Point mutations in a nanobody against UPF0235 protein OCH239_11785

The target is UPF0235 protein OCH239_11785 from Alphaproteobacteria, possibly just one domain of it.

Target sequence: MKPPDLSHLAQPGSTLSLRVTPRASRDAVEETAAGLKVRVTAPPEDGKANAAVQKLLAKALGIAKTRLTLIAGQTSRDKVFRID

Starting nanobody, numbered sequentially along the chain: QVQLQESGGGLVQPGGSLRLSCTASESIIPLELIGWYRQISGKERELVARIDIWVDRIDYSDSVKGRFTITRDNTKNTVYLQMNSLKRGDTAVYYCNARRRLYGKVRDIWGQGTQVTVSS

Computed backbone of the complex, before any changes:
């Protein structure tokens, strides 16, 4: 399944607030009034969900994943990424 | 929408202590800034203490440095203001404030305020 086109959010220096659901049945990204809802199939342990979220978000934004820095929520379902 | 609820205000003697709490209706992690402002009667709202959640930086106004301490508990979505060595000049309505950045837009969220009165 192709992720949604979120390229309009890909401004350098901006931040994105996410609510993440790990261990989901499929990967998905949804833009909502309250921020991005992100589902990943990866488990939450050992940074696996964080890595999957970064990869999925980068694809939706149309940018290299190395431009995404997780700046808050390393161990929380509520996460903030910065676009470098 | 995130809502903020203050508690812990009241009447206290000079030299006394109070602890204010501000609980958010949702996680505070997406809130870029959260902290406390106060309004002394006849004056404009002024910063007291603020946490930049994302870089874990704390700012205090000069008038409260050394006397007030702001802390947070992310698991309870709560920020605390420990106020020690209170002075009559600290009498004010204390407001919790959060700044949220969402899709590049900045929004301020305010609590209803809690009265702190320092009087003998």
């Amino acid at each position: 399944m192709k992720p949604p086109d979120l390229s309009h959010l890909a401004q350098p220096g901006s931040t994105l607030s996410l609510r993440v659901t790990p261990r989901a049945s499929r990967d998905a990204v949804e833009e909502t009034a309250a921020g991005l809802k992100v589902r990943v199939t990866a488990p939450p342990e050992d940074g696996k969900a964080n890595a999957a979220v970064q990869k999925l978000l980068a694809k939706a934004l149309g940018i290299a994943k190395t431009r995404l820095t997780l700046i808050a929520g390393q161990t929380s379902r509520d996460k903030v990424f910065r676009i470098d | 929408q995130v809502q903020l609820q203050e508690s812990g205000g009241g009447l206290v003697q000079p030299g006394g202590s109070l602890r204010l709490s501000c609980t958010a209706s949702e996680s505070i992690i997406p809130l870029e800034l959260i902290g406390w402002y106060r309004q002394i009667s006849g004056k404009e709202r002024e910063l007291v203490a603020r946490i930049d959640i994302w870089v874990d930086r704390i700012d205090y106004s000069d008038s409260v440095k050394g006397r007030f301490t702001i802390t947070r508990d992310n698991t309870k979505n709560t920020v605390y203001l420990q106020m020690n060595s209170l002075k009559r000049g600290d009498t004010a309505v204390y407001y919790c404030n959060a700044r949220r950045r969402l899709y590049g837009k900045v929004r301020d969220i305010w609590g209803q305020g809690t009265q702190v009165t320092v009087s003998s």

All structures and binding outcomes here are computed predictions, and none comes from an assay.

1. Predicted affinity for the Y103H mutant goes down. In the parent, here the starting nanobody, Tyr103 of CDR3 lies against the target's Leu9, Glu31, Gly35 and Leu36 and hydrogen-bonds to the backbone of Thr32 and Gly35. The mutant cannot be placed reliably on the target. Histidine is shorter and more polar, so it probably cannot cover the leucines while also reaching that backbone.

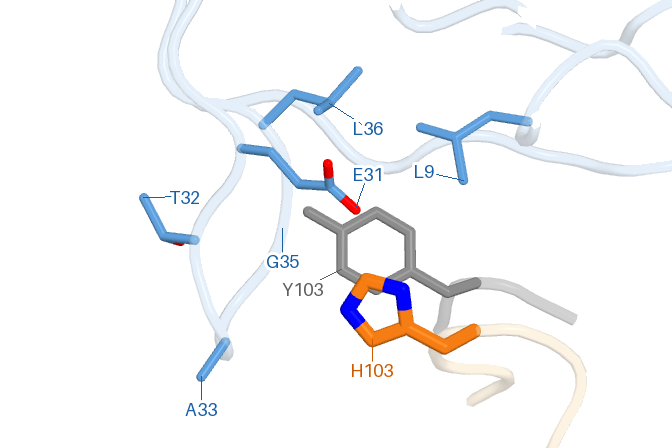
Y103H overlaid on the parent's pose near target Leu9, Glu31, Thr32, Gly35 and Leu36, with the old side chain gray, the new one orange and target residues blue. These views use one predicted model apiece and draw its polar contacts as dashes; a bond that most other predictions lack is treated as absent in the text.

2. According to the prediction, S27Q makes the binder worse at holding the target. Ser27 in CDR1 touches the target's Asp78 and hydrogen-bonds to it, whereas the mutant has no dependable binding mode. Glutamine can donate hydrogen bonds too, but may be too long for a partner this close.

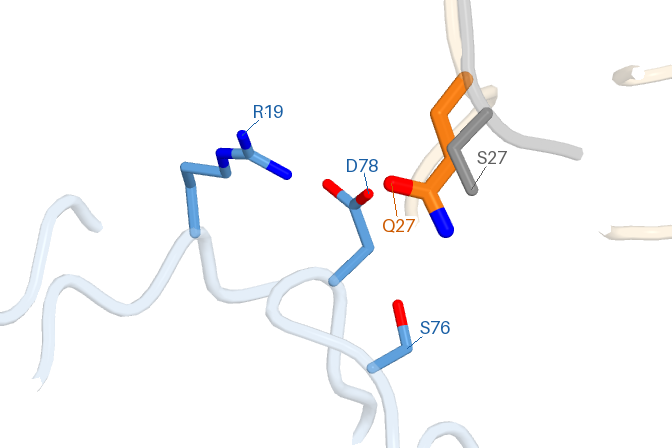
S27Q overlaid on the parent's pose, with target Arg19, Ser76 and Asp78.

3. With W54T installed, the nanobody is predicted to be an inferior binder. Trp54 in CDR2 covers the target's Thr15, Ile71, Ala72 and Val80, a mostly nonpolar patch of strand residues. With threonine, the placement of the binder becomes uncertain, likely because such a small side chain leaves much of the patch bare.

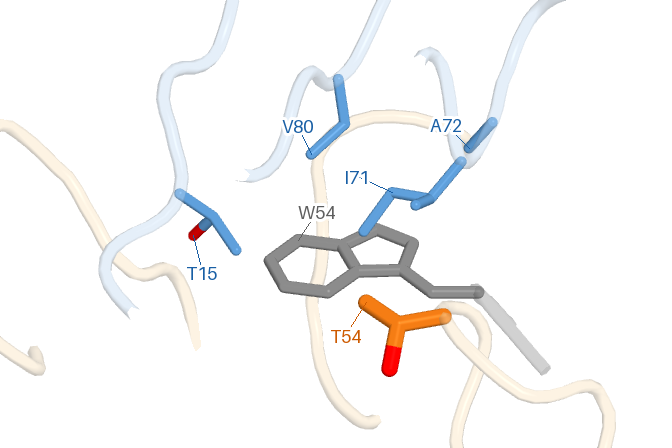
W54T with target Thr15, Ile71, Ala72 and Val80.

4. In the model, V106L appears to compromise binding. Val106 in CDR3 has no persistent contact with the target, yet the leucine mutant yields no trustworthy complex. Contacts don't explain this, though losing valine's beta branch might alter the loop's shape.

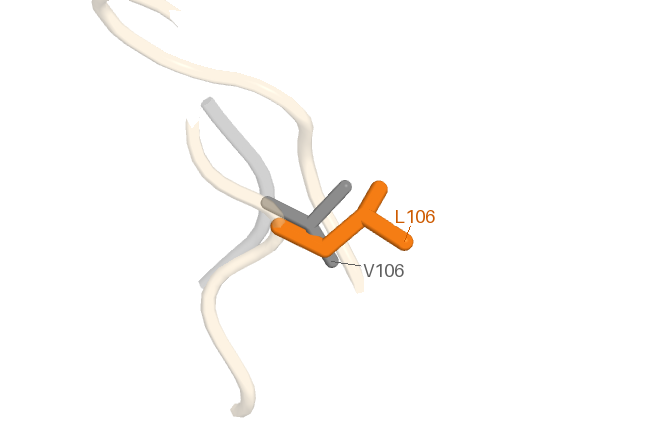
V106L overlaid on the parent's pose, with no target residue near enough to draw.

5. Compared with the parent, Y103G produces looser predicted binding. Glycine removes the entire side chain that meets the target's Leu9, Glu31, Gly35 and Leu36, and no convincing binding mode remains. The missing ring is the likely cause, perhaps along with a floppier CDR3.

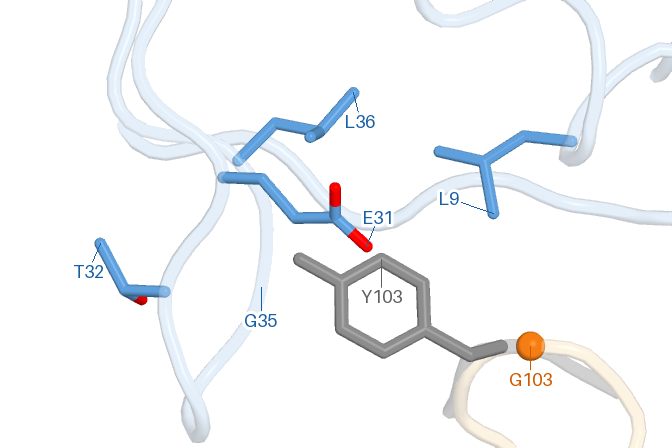
Y103G overlaid on the parent's pose, with target Leu9, Glu31, Thr32, Gly35 and Leu36.

6. Predicted affinity for the W54N mutant falls. Asparagine puts a small polar amide where the indole rests on the target's Ile71 and Val80, and the binder's position is again unresolved. As with threonine, the inference is that this patch needs broad nonpolar cover.

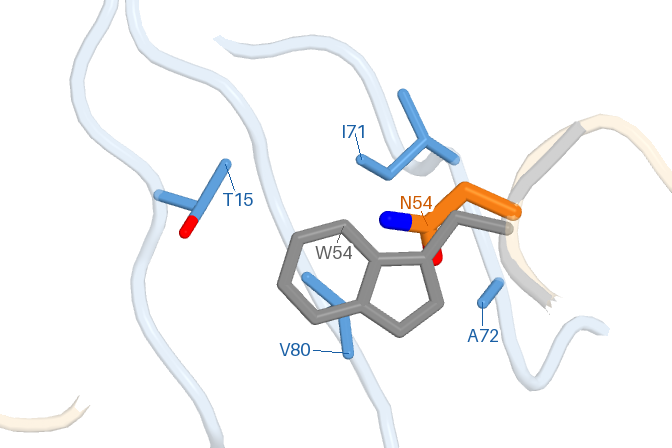
W54N overlaid on the parent's pose, with target Thr15, Ile71, Ala72 and Val80.

7. The prediction has Y103R making the binder worse at holding the target. Arginine could in principle pair with the target's Glu31, but no reliable complex emerges to support that. A flexible, charged chain is probably a poor substitute for an aromatic ring beside the target's Leu9 and Leu36.

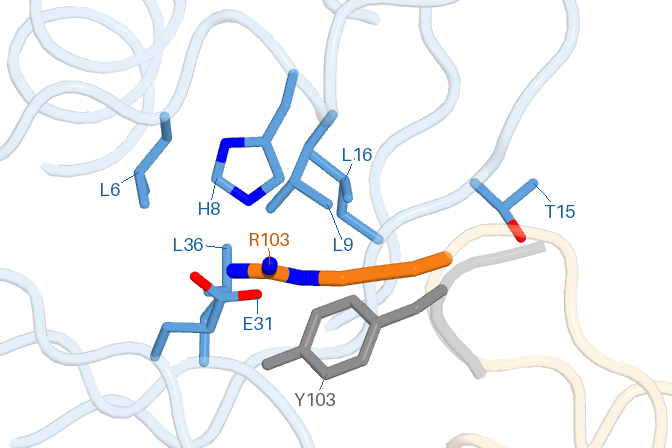
Y103R overlaid on the parent's pose, with target residues including Leu9, Thr15, Leu16, Glu31 and Leu36.

8. With D52E installed, the nanobody is predicted to be a far superior binder, and this mutant becomes the parent. Neither Asp52 nor Glu52 in CDR2 keeps up any contact with the target, so the contacts leave the gain unexplained. The mutation retains the charge and adds a methylene, which might help settle the loop carrying Trp54, but that is a guess.

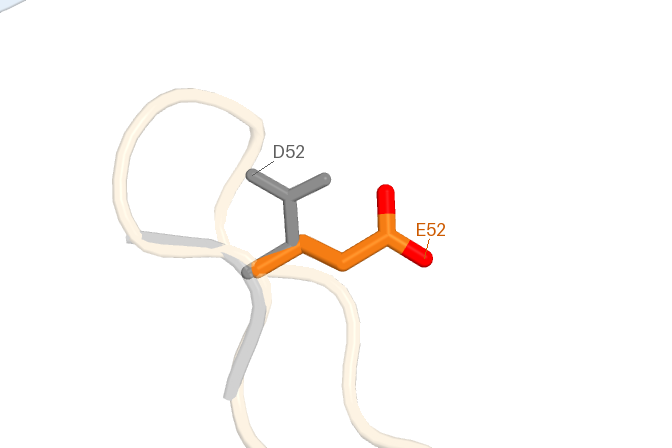
D52E, with no target residue near enough to draw.

9. In the model, P30F appears to boost binding, so it joins D52E in the parent. Pro30 in CDR1 touches only the target's Asp78, while Phe30 keeps that contact and extends to Ser17 and Leu18. The binder's Arg100, in CDR3, also gains a hydrogen bond to target Ser17. The larger ring plausibly helps by covering strand surface that proline cannot reach.

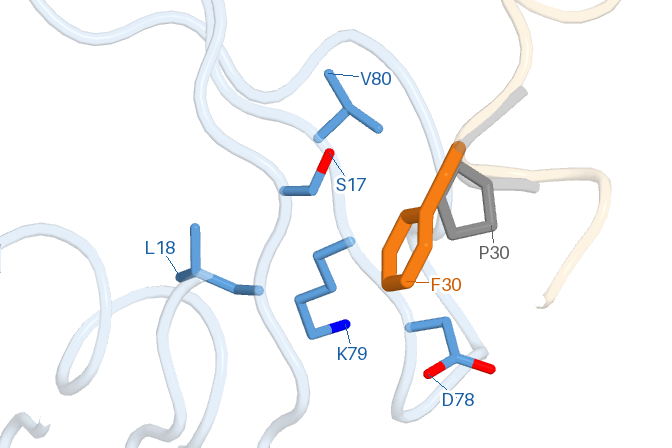
P30F with target Ser17, Leu18, Asp78, Lys79 and Val80.

10. Relative to the new parent, W54S produces much looser predicted binding. Here Trp54 sits on the target's Thr15, Ile71 and Val80, and with serine the binder has no well-defined placement. Even with D52E and P30F present, a small polar residue seems unable to replace the indole.

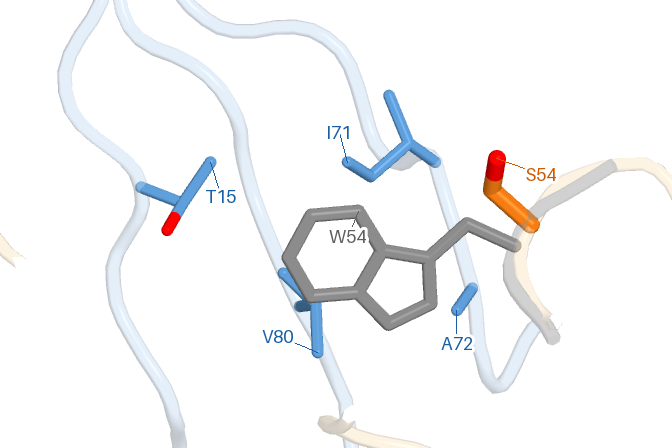
W54S overlaid on the parent's pose, with target Thr15, Ile71, Ala72 and Val80.

11. Predicted affinity for the L102A mutant drops. Leu102 in CDR3 leans on Ala34 in a target loop, whereas alanine only grazes Thr15 and Ser17. The binder's Arg101 and Tyr103 gain backbone hydrogen bonds with target Thr15, and Tyr103 picks up Leu16. However, Arg100 loses its bond to the Ala34 backbone, and Tyr103 loses both Glu31 and its bond to the Thr32 backbone. Leucine thus seems to hold CDR3 against the target's 31–35 stretch.

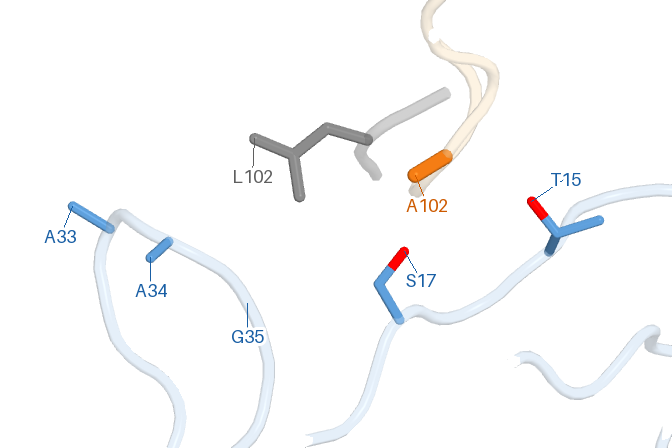
L102A with target Thr15, Ser17, Ala33, Ala34 and Gly35.

12. According to the prediction, I53T leaves the binder about as good at holding the target, and the parent keeps Ile53. Neither side chain at this CDR2 position makes lasting contact with the target. That may be why a more polar, still beta-branched residue is tolerated right next to Trp54.

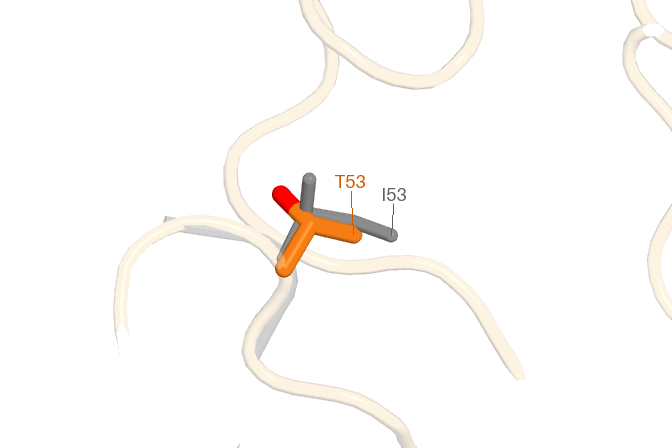
I53T, with no target residue near enough to draw.

13. With Y103W installed, the nanobody is expected to be an inferior binder. Tryptophan retains the target's Leu9, Glu31 and Gly35 and adds Leu16, and the backbones of binder residues 101 and 103 now hydrogen-bond with target Thr15. It gives up Leu36 and tyrosine's bonds to the backbone of Thr32 and Gly35. An aromatic ring alone is apparently not enough, and tyrosine's shape and hydroxyl probably both matter.

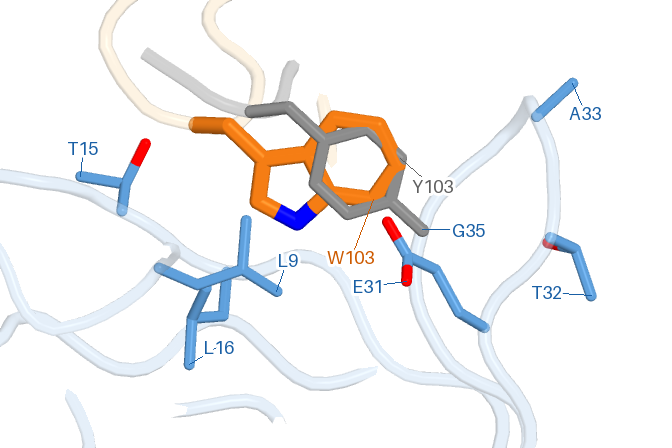
Y103W with target residues including Leu9, Thr15, Leu16, Glu31, Thr32 and Gly35.

14. In the model, Y103R, now made on the parent carrying D52E and P30F, appears to compromise binding severely. This time the complex is defined: Arg103 forms a salt bridge with the target's Glu31 and hydrogen-bonds to the backbone of Thr32 and Ala33. Tyrosine's contacts with Leu9, Gly35 and Leu36 are gone. The charge pair evidently does not pay for the lost nonpolar contact.

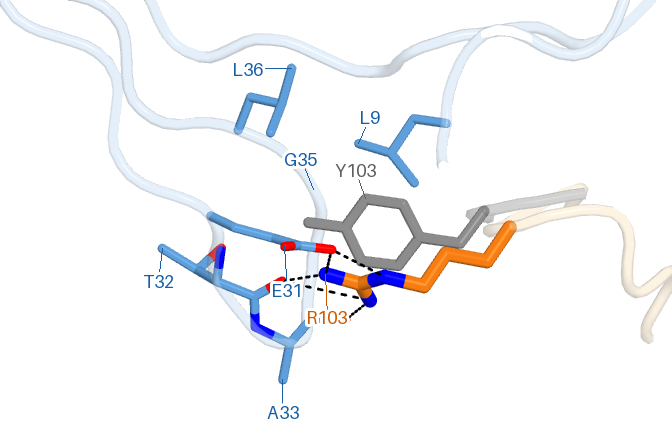
Y103R with target Leu9, Glu31, Thr32, Ala33, Gly35 and Leu36.

15. Compared with the parent, R101S produces tighter predicted binding, and it is carried forward. Arginine and serine at this CDR3 position both just brush the target's Thr15 and Ser17, so no new contact accounts for the gain. Possibly a long, charged side chain is a burden at the edge of the interface when it has no firm partner.

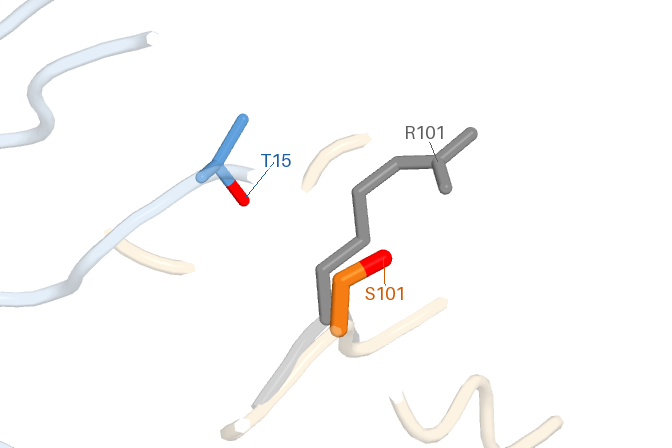
R101S with target Thr15.

16. Predicted affinity for the L102R mutant goes down sharply. Arg102 hydrogen-bonds to the backbone of the target's Ala34, replacing leucine's nonpolar contact there. The binder's Arg100 loses its bonds to target Ser17 and Ala34, and Tyr103 loses Glu31. As with L102A, binder residues 101 and 103 gain backbone bonds with target Thr15, and Tyr103 reaches Leu16. Both replacements suggest that leucine's nonpolar bulk keeps CDR3 in its more favorable arrangement.

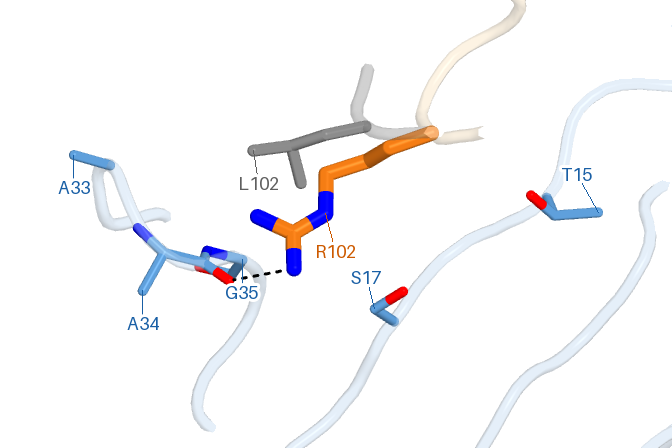
L102R with target Thr15, Ser17, Ala33, Ala34 and Gly35.

The best design overall carries P30F, D52E and R101S. It is predicted to bind far better than the starting nanobody, and its interface is modelled with confidence.

Final sequence: QVQLQESGGGLVQPGGSLRLSCTASESIIFLELIGWYRQISGKERELVARIEIWVDRIDYSDSVKGRFTITRDNTKNTVYLQMNSLKRGDTAVYYCNARRSLYGKVRDIWGQGTQVTVSS

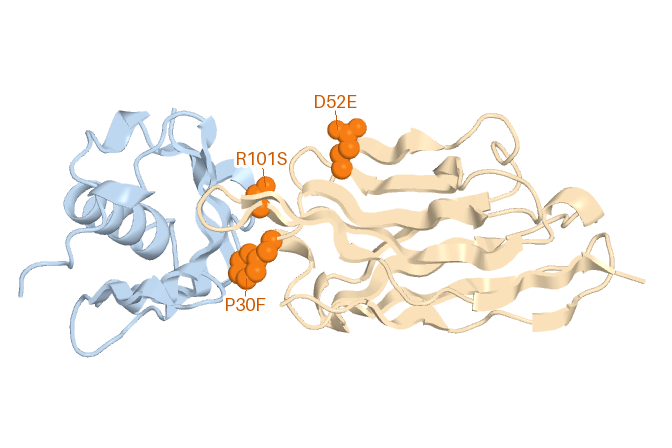
The whole final complex, with the target pale blue, the binder pale orange and the side chains changed by P30F, D52E and R101S as orange spheres.

For this target, the predictions favor an aromatic residue in each CDR, supported by well-placed hydrogen bonds. In CDR1, they favor a short donor, Ser27, at the target's Asp78, and the Phe30 ring across Ser17, Leu18 and Asp78. The binder's Ile29, never mutated, adds contact with target Ala72, Gly73 and Asp78. In CDR2, they favor the large Trp54 over the target's Thr15, Ile71, Ala72 and Val80.

In CDR3, they favor nonpolar Leu102 against target Ala34, and Tyr103, which combines contact with the target's Leu9 and Leu36 with hydrogen bonds to the backbone of Thr32 and Gly35. The binder's Arg100, also never mutated, links target Ser17 and the Ala34 backbone. At binder positions with little or no contact, Glu52, Ser101 and Val106 are preferred for reasons the contacts don't reveal, while position 53 accepts isoleucine or threonine.

The predictions argue against small polar residues at binder position 54, glutamine at 27, alanine or arginine at 102, and histidine, glycine, arginine or tryptophan at 103. They also discourage trading the existing CDR3 contacts for a salt bridge to the target's Glu31 or backbone bonds to its Thr15, since every mutant that makes such a trade is predicted to bind less well.